# Mutating a minibinder against a bacterial Se/S carrier-like protein

The target is a putative Se/S carrier protein-like domain-containing protein from bacteria, possibly just one domain of it.

Target sequence: MPKNSVFLLFHTIHDVLRAEKIMKERSAAYELVPVPRNLSSDCGMAIRLDDDPKDIGHYLSGIQIAGRFSFDGANYKRLDP

Starting minibinder, 72 residues: PSMRDAIEIVAAILLAELEKNGGMTDDEMQVIVDKGMNEALKDMPGYKDFYEENAKDFLEVIKEEAAERARQ

Predicted starting complex, target first:
Amino acid sequence: MPKNSVFLLFHTIHDVLRAEKIMKERSAAYELVPVPRNLSSDCGMAIRLDDDPKDIGHYLSGIQIAGRFSFDGANYKRLDP
Amino acid sequence: PSMRDAIEIVAAILLAELEKNGGMTDDEMQVIVDKGMNEALKDMPGYKDFYEENAKDFLEVIKEEAAERARQ
Repeated sequence: MPKNSVFLLFHTIHDVLRAEKIMKERSAAYELVPVPRNLSSDCGMAIRLDDDPKDIGHYLSGIQIAGRFSFDGANYKRLDP
Repeated sequence: PSMRDAIEIVAAILLAELEKNGGMTDDEMQVIVDKGMNEALKDMPGYKDFYEENAKDFLEVIKEEAAERARQ
């Protein structure tokens, strides 16, 4: 199946950096990036993933995700929590 | 380079200064952290701007990282 990028948005810088550290410890494929201009967030940094892990809430237990979006090269689509 | 790489590098620098000095005020730590982060992010202007807007929050994150390194 074609794969879209997924962006995880967070409420605070502490949340995004804690989530990123967890992903690094688990050797997940991720990148910490500025929030895309077409999205708004209380925190200016987001985590970009190359897939859409259905178990992300399990990985990031205890960290509130403000939003999860897919990007197909042109448009962002909000995904369910 | 990444923001995580920058944080880890600067946390190591901060830890070394804390061990050398036996303690520092937040203002003293902020000077060290600002210098290290600005150097680490000098070629990444979007990331550098984000750091500058959040420098106090980054100090707390980097203090936590340094404390974790000290426990290893």

The site spans a target helix bearing I13, H14, L17, E20, K21 and K24, and a neighbouring surface formed by strand residues L32, P34 and M45 and loop residues Y30, C43 and G44. The binder meets it with helices 1 and 3. All structures and binding effects described here are computed, and none has been measured.

Every mutation is in the binder. Each mutant is built on, and compared with, the best design so far.

## Helix 3 and the target's nonpolar surface

What does F58Y, in helix 3, do to the starting design?

Prediction: It ranks worse and is set aside. F58 rests against the target's I13 and L17, whereas the mutant cannot be placed with confidence. Tyrosine's added hydroxyl may be hard to accommodate among these nonpolar side chains.

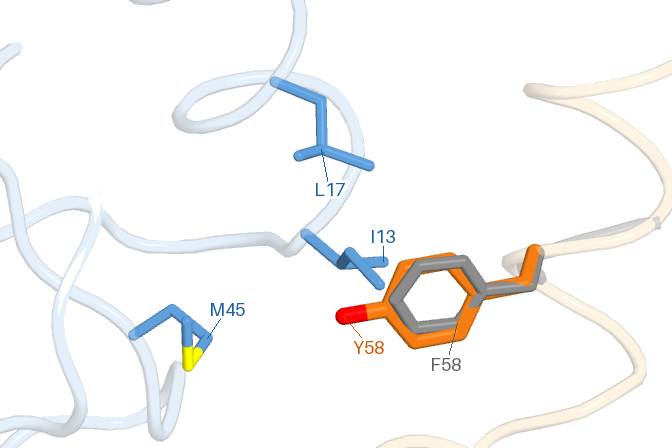
F58Y laid onto the earlier pose, with the old side chain gray, the new one orange, and target I13, L17 and M45 blue. Only one of the repeated predictions is pictured each time, with dashes for its possible hydrogen bonds; the text follows the consensus of the predictions, so the two can differ.

How do I13R and E19R in helix 1 fare with D57S in helix 3?

Prediction: Modelled affinity is higher, and all three are carried forward. Binder positions 13 and 19 make no lasting target contact before or after. S57 touches target I13 as D57 did, so removing a charge beside a nonpolar residue may help, though its share cannot be separated. Binder R4 trades its salt bridge with target E20 for a backbone hydrogen bond, and Y47 loses contact with target P34.

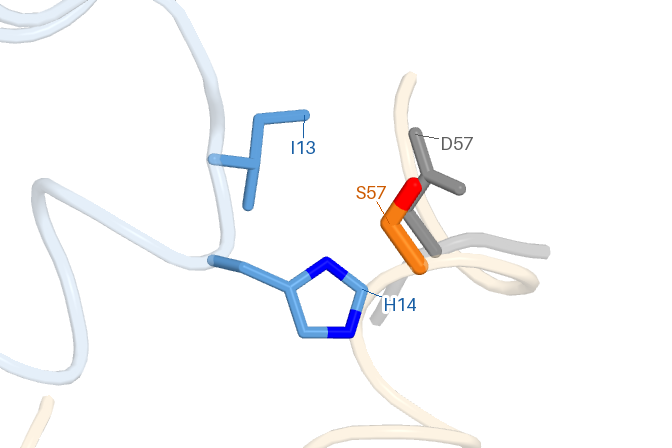
D57S beside target I13 and H14.

What if D5Y in helix 1 joins Y47F and E60T in helix 3?

Prediction: This is a large predicted loss, and none is kept. D5 forms a salt bridge with target K24, Y47 hydrogen-bonds to the backbone of target L32, and E60 grazes target H14. The mutant has no reliable pose. Removing the D5 charge or the Y47 hydroxyl could be responsible.

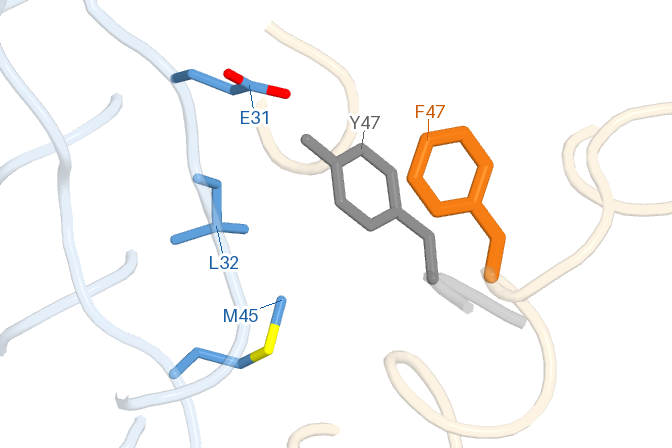
Y47F laid onto the earlier pose, near target E31, L32 and M45.

## Along the target helix

What comes of I7M in helix 1 with E60T and V61H in helix 3?

Prediction: The mutant ranks far worse and is dropped. I7 and V61 both lie against target L17, and V61 also meets target H14. The model finds no convincing placement for the mutant. A longer methionine or a bulkier, more polar histidine may disturb this packing.

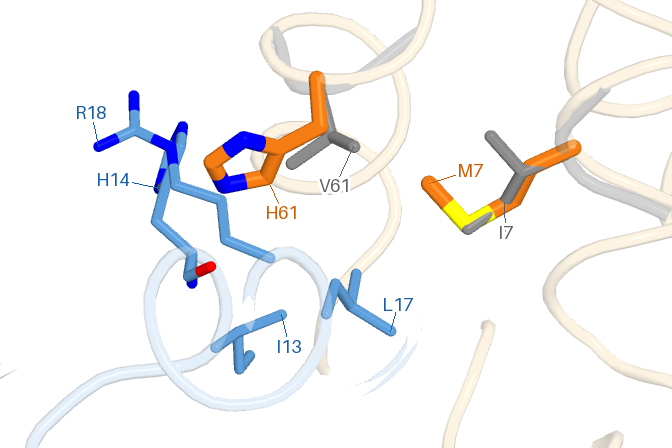
V61H and I7M laid onto the earlier pose, with target I13, H14, L17 and R18.

How does the binder respond to S2R, I7V and E64F?

Prediction: By the model, it is far less likely to bind, so the best design so far stands. S2, in the opening loop, only brushes target E20, K24 and Y30, as E64 in helix 3 does target H14. Valine would offer target L17 less surface than I7 does, but with the new pose uncertain, the cause stays open.

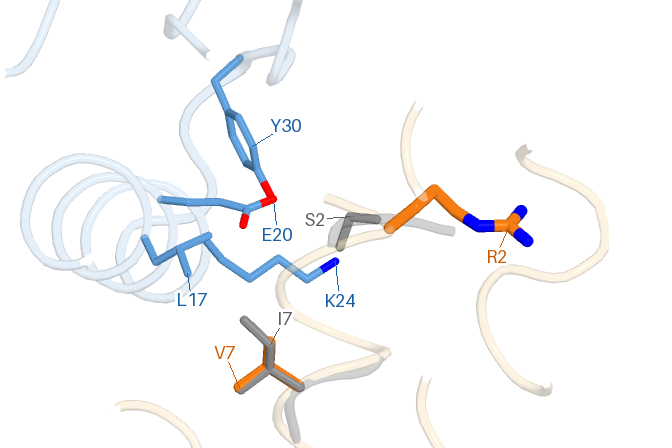
S2R and I7V laid onto the earlier pose, near target L17, E20, K24 and Y30.

What about R4V in helix 1, together with F58M and E65D in helix 3?

Prediction: Computed affinity is lower, and the mutations are discarded. V4 keeps R4's backbone hydrogen bond to target E20 but no longer reaches K24. F58's contact with target L17 gives way to a glancing one between M58 and target I13, although binder M3 now meets L17. The shorter D65 loses the salt bridge to target K21. Any of these losses could contribute.

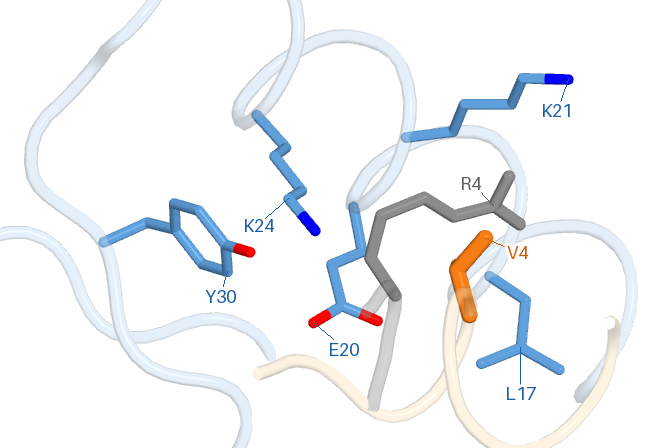
R4V among target L17, E20, K21, K24 and Y30.

## Facing the target strands

What happens with F50I, E60A and E64D, all in helix 3?

Prediction: They bring a predicted loss and are not retained. F50 spans target I13, G44 and M45, while I50 meets P34 and M45. Positions 60 and 64 still only skim target H14. Binder R4 and E8 gain salt bridges to target E20 and K24, though R4 loses its backbone hydrogen bond. The missing ring's reach toward the target helix is a plausible cause.

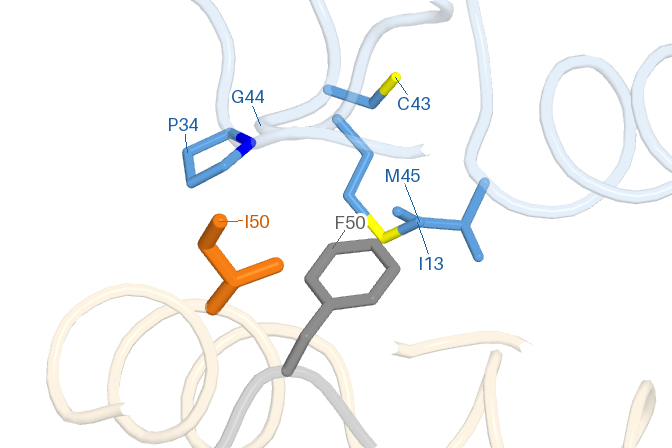
F50I with target I13, P34, C43, G44 and M45.

Where does a mutant with Y47V, F50V and E60L rank?

Prediction: It ranks far worse, leaving the best design so far unchanged. The rings of Y47 and F50 together cover target I13, L32, G44 and M45. No dependable pose emerges without them. Two valines probably cannot fill that space, and neither can replace the tyrosine hydroxyl.

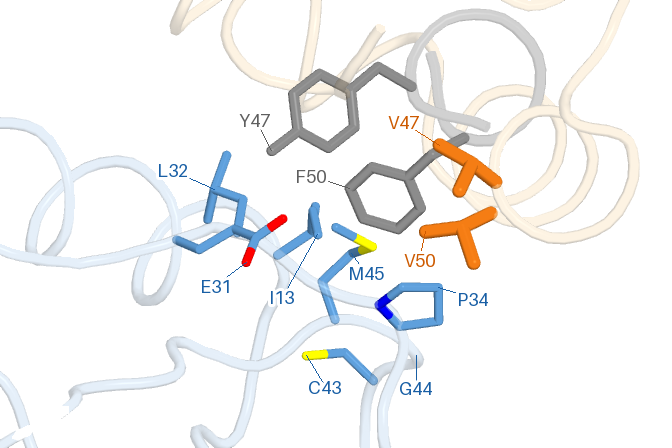
F50V and Y47V near target I13, L32, P34, G44 and M45.

What is the effect of G46T, in helix 3?

Prediction: It gives a large predicted gain and is carried forward. Glycine makes no stable target contact, whereas threonine sits against target P34. Farther along, binder E64 gains a hydrogen bond to target H14. The added side chain probably helps by covering the nonpolar proline ring, and replacing flexible glycine may also steady the helix.

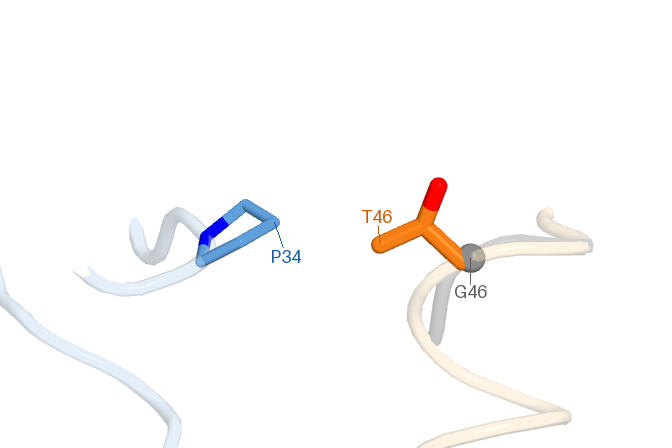
G46T beside target P34.

How does F50W fare on its own?

Prediction: Modelled affinity is far lower, so F50 stays. Tryptophan gives up the packing against target I13, G44 and M45, instead touching P34 and hydrogen-bonding to the G44 backbone. The binder shifts, with new salt bridges from R4 to target E20 and from D49 to target R37. The larger ring seems not to fit where phenylalanine sits.

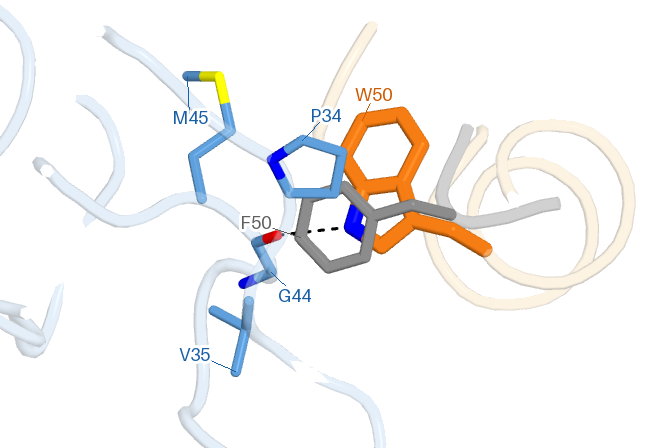
F50W with the old binder laid onto the new pose, near target P34, V35, G44 and M45.

## The chain ends and the hydrogen bonds of helix 3

What do P1M at the N-terminus, A6V in helix 1 and A70M in helix 3 do together?

Prediction: The mutant ranks better and becomes the best design so far. None of these positions holds a target contact before or after, and binder F50 loses its contact with target G44. The contacts do not explain the gain.

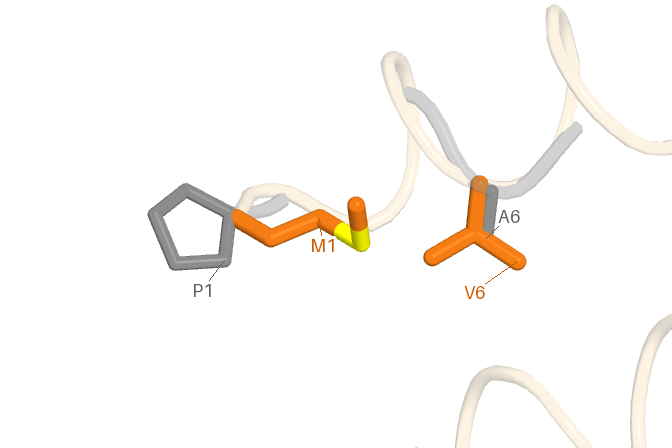
P1M and A6V, with no target residue close enough to draw.

What follows from Y47E alone?

Prediction: Binding is far less likely, by the model, and Y47 is kept. Tyrosine lies against target L32 and M45 while hydrogen-bonding to the L32 backbone. The mutant's placement is uncertain, but glutamate presumably puts a charge where an aromatic ring covered nonpolar surface.

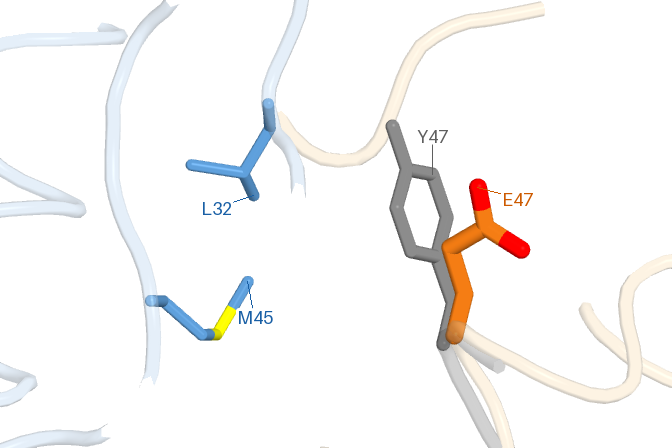
Y47E beside target L32 and M45.

And E64F, this time by itself?

Prediction: The predicted loss is large, so E64 remains. Glutamate touches and hydrogen-bonds to target H14. Phenylalanine cannot make that bond, and it meets target L17 in a different binder pose. A new hydrophobic ring here may encourage a poorer arrangement.

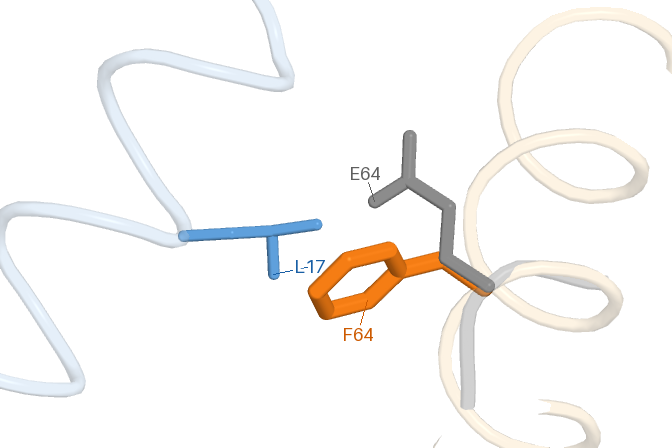
E64F with the old binder laid onto the new pose, beside target L17.

## Around target I13 and L17

What results from combining S2W, I7W and N54V?

Prediction: The combination ranks far worse and is left behind. At this stage S2 hydrogen-bonds to target K24, I7 meets target L17, and N54 in helix 3 meets target I13. The model cannot settle on a pose for the mutant. Crowding by W7 is one possibility, but no mutation is isolated.

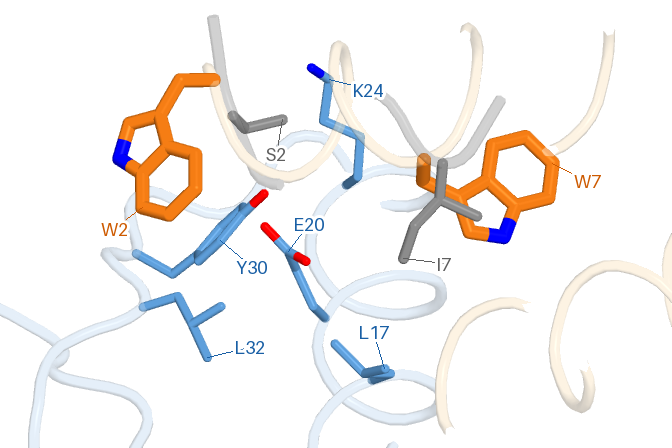
S2W and I7W laid onto the earlier pose, near target L17, E20, K24, Y30 and L32.

How do I7L, F50L and F58Y fare as a set?

Prediction: Computed affinity is far lower, and none is adopted. The binder takes a different pose in which these positions leave target I13 and L17. L7 meets target M45, L50 meets target P34 and R37, and Y58 lies against target P34, G44 and M45, hydrogen-bonding to the G44 backbone. Even chemically modest swaps can apparently rearrange this interface.

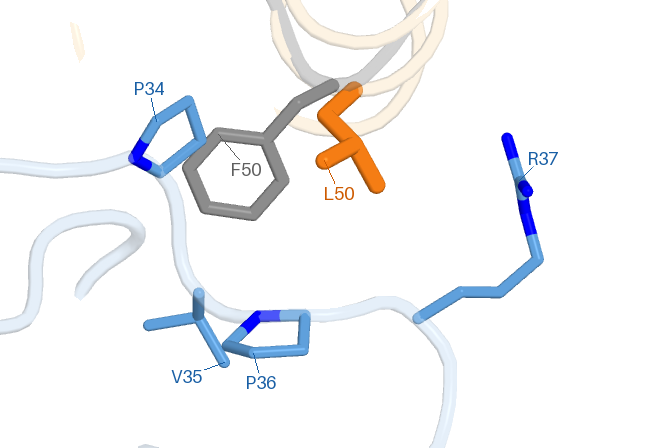
F50L with the old binder laid onto the new pose, near target P34, V35, P36 and R37.

What does F58Y alone do in the best design so far?

Prediction: It ranks far worse, and F58 is retained. As in the starting design, a ring resting on target I13 and L17 gives way to a mutant with no trustworthy pose. The repeat supports the inference that a hydroxyl is poorly tolerated here.

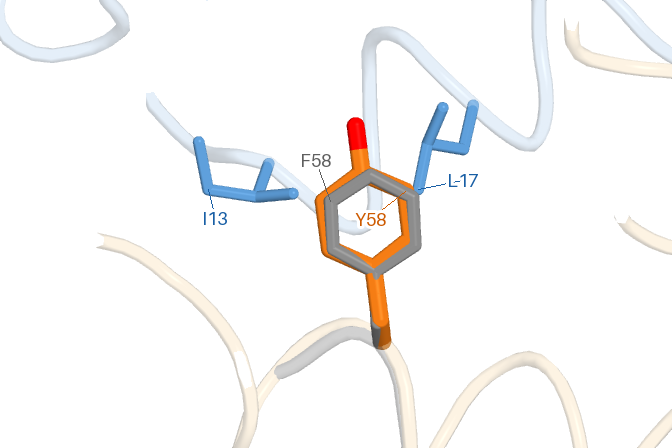
F58Y laid onto the earlier pose, beside target I13 and L17.

## The whole interface

The best design overall carries P1M, A6V, I13R, E19R, G46T, D57S and A70M. It ranks far better than the start, and its interface is predicted with confidence.

Final sequence: MSMRDVIEIVAARLLAELRKNGGMTDDEMQVIVDKGMNEALKDMPTYKDFYEENAKSFLEVIKEEAAERMRQ

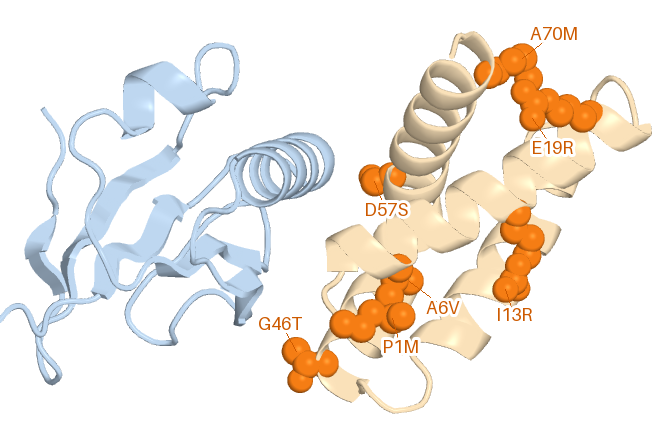
The final complex, with the target pale blue, the binder pale orange, and side chains that differ from the start as orange spheres.

What does this target want from a binder?

The predictions favor a closely fitted nonpolar centre: binder F58 on target I13 and L17, F50 between target I13 and M45, and I7 and V61 against target L17. The case for I7 and V61 is less direct, since they change only alongside other positions. On the strand side, the model prefers threonine to glycine at 46, against target P34, and tyrosine at 47, which combines packing with a hydrogen bond to the target L32 backbone.

Around this centre, the favored design is polar. Binder E64 pairs with target H14, E65 and E68 with target K21, S2 and D5 with target K24, and R4 with target E20. Single mutations argue against a hydroxyl on the ring at 58, tryptophan at 50, glutamate at 47 and phenylalanine at 64. Combined mutations also suggest avoiding smaller aliphatic side chains at 47 and 50.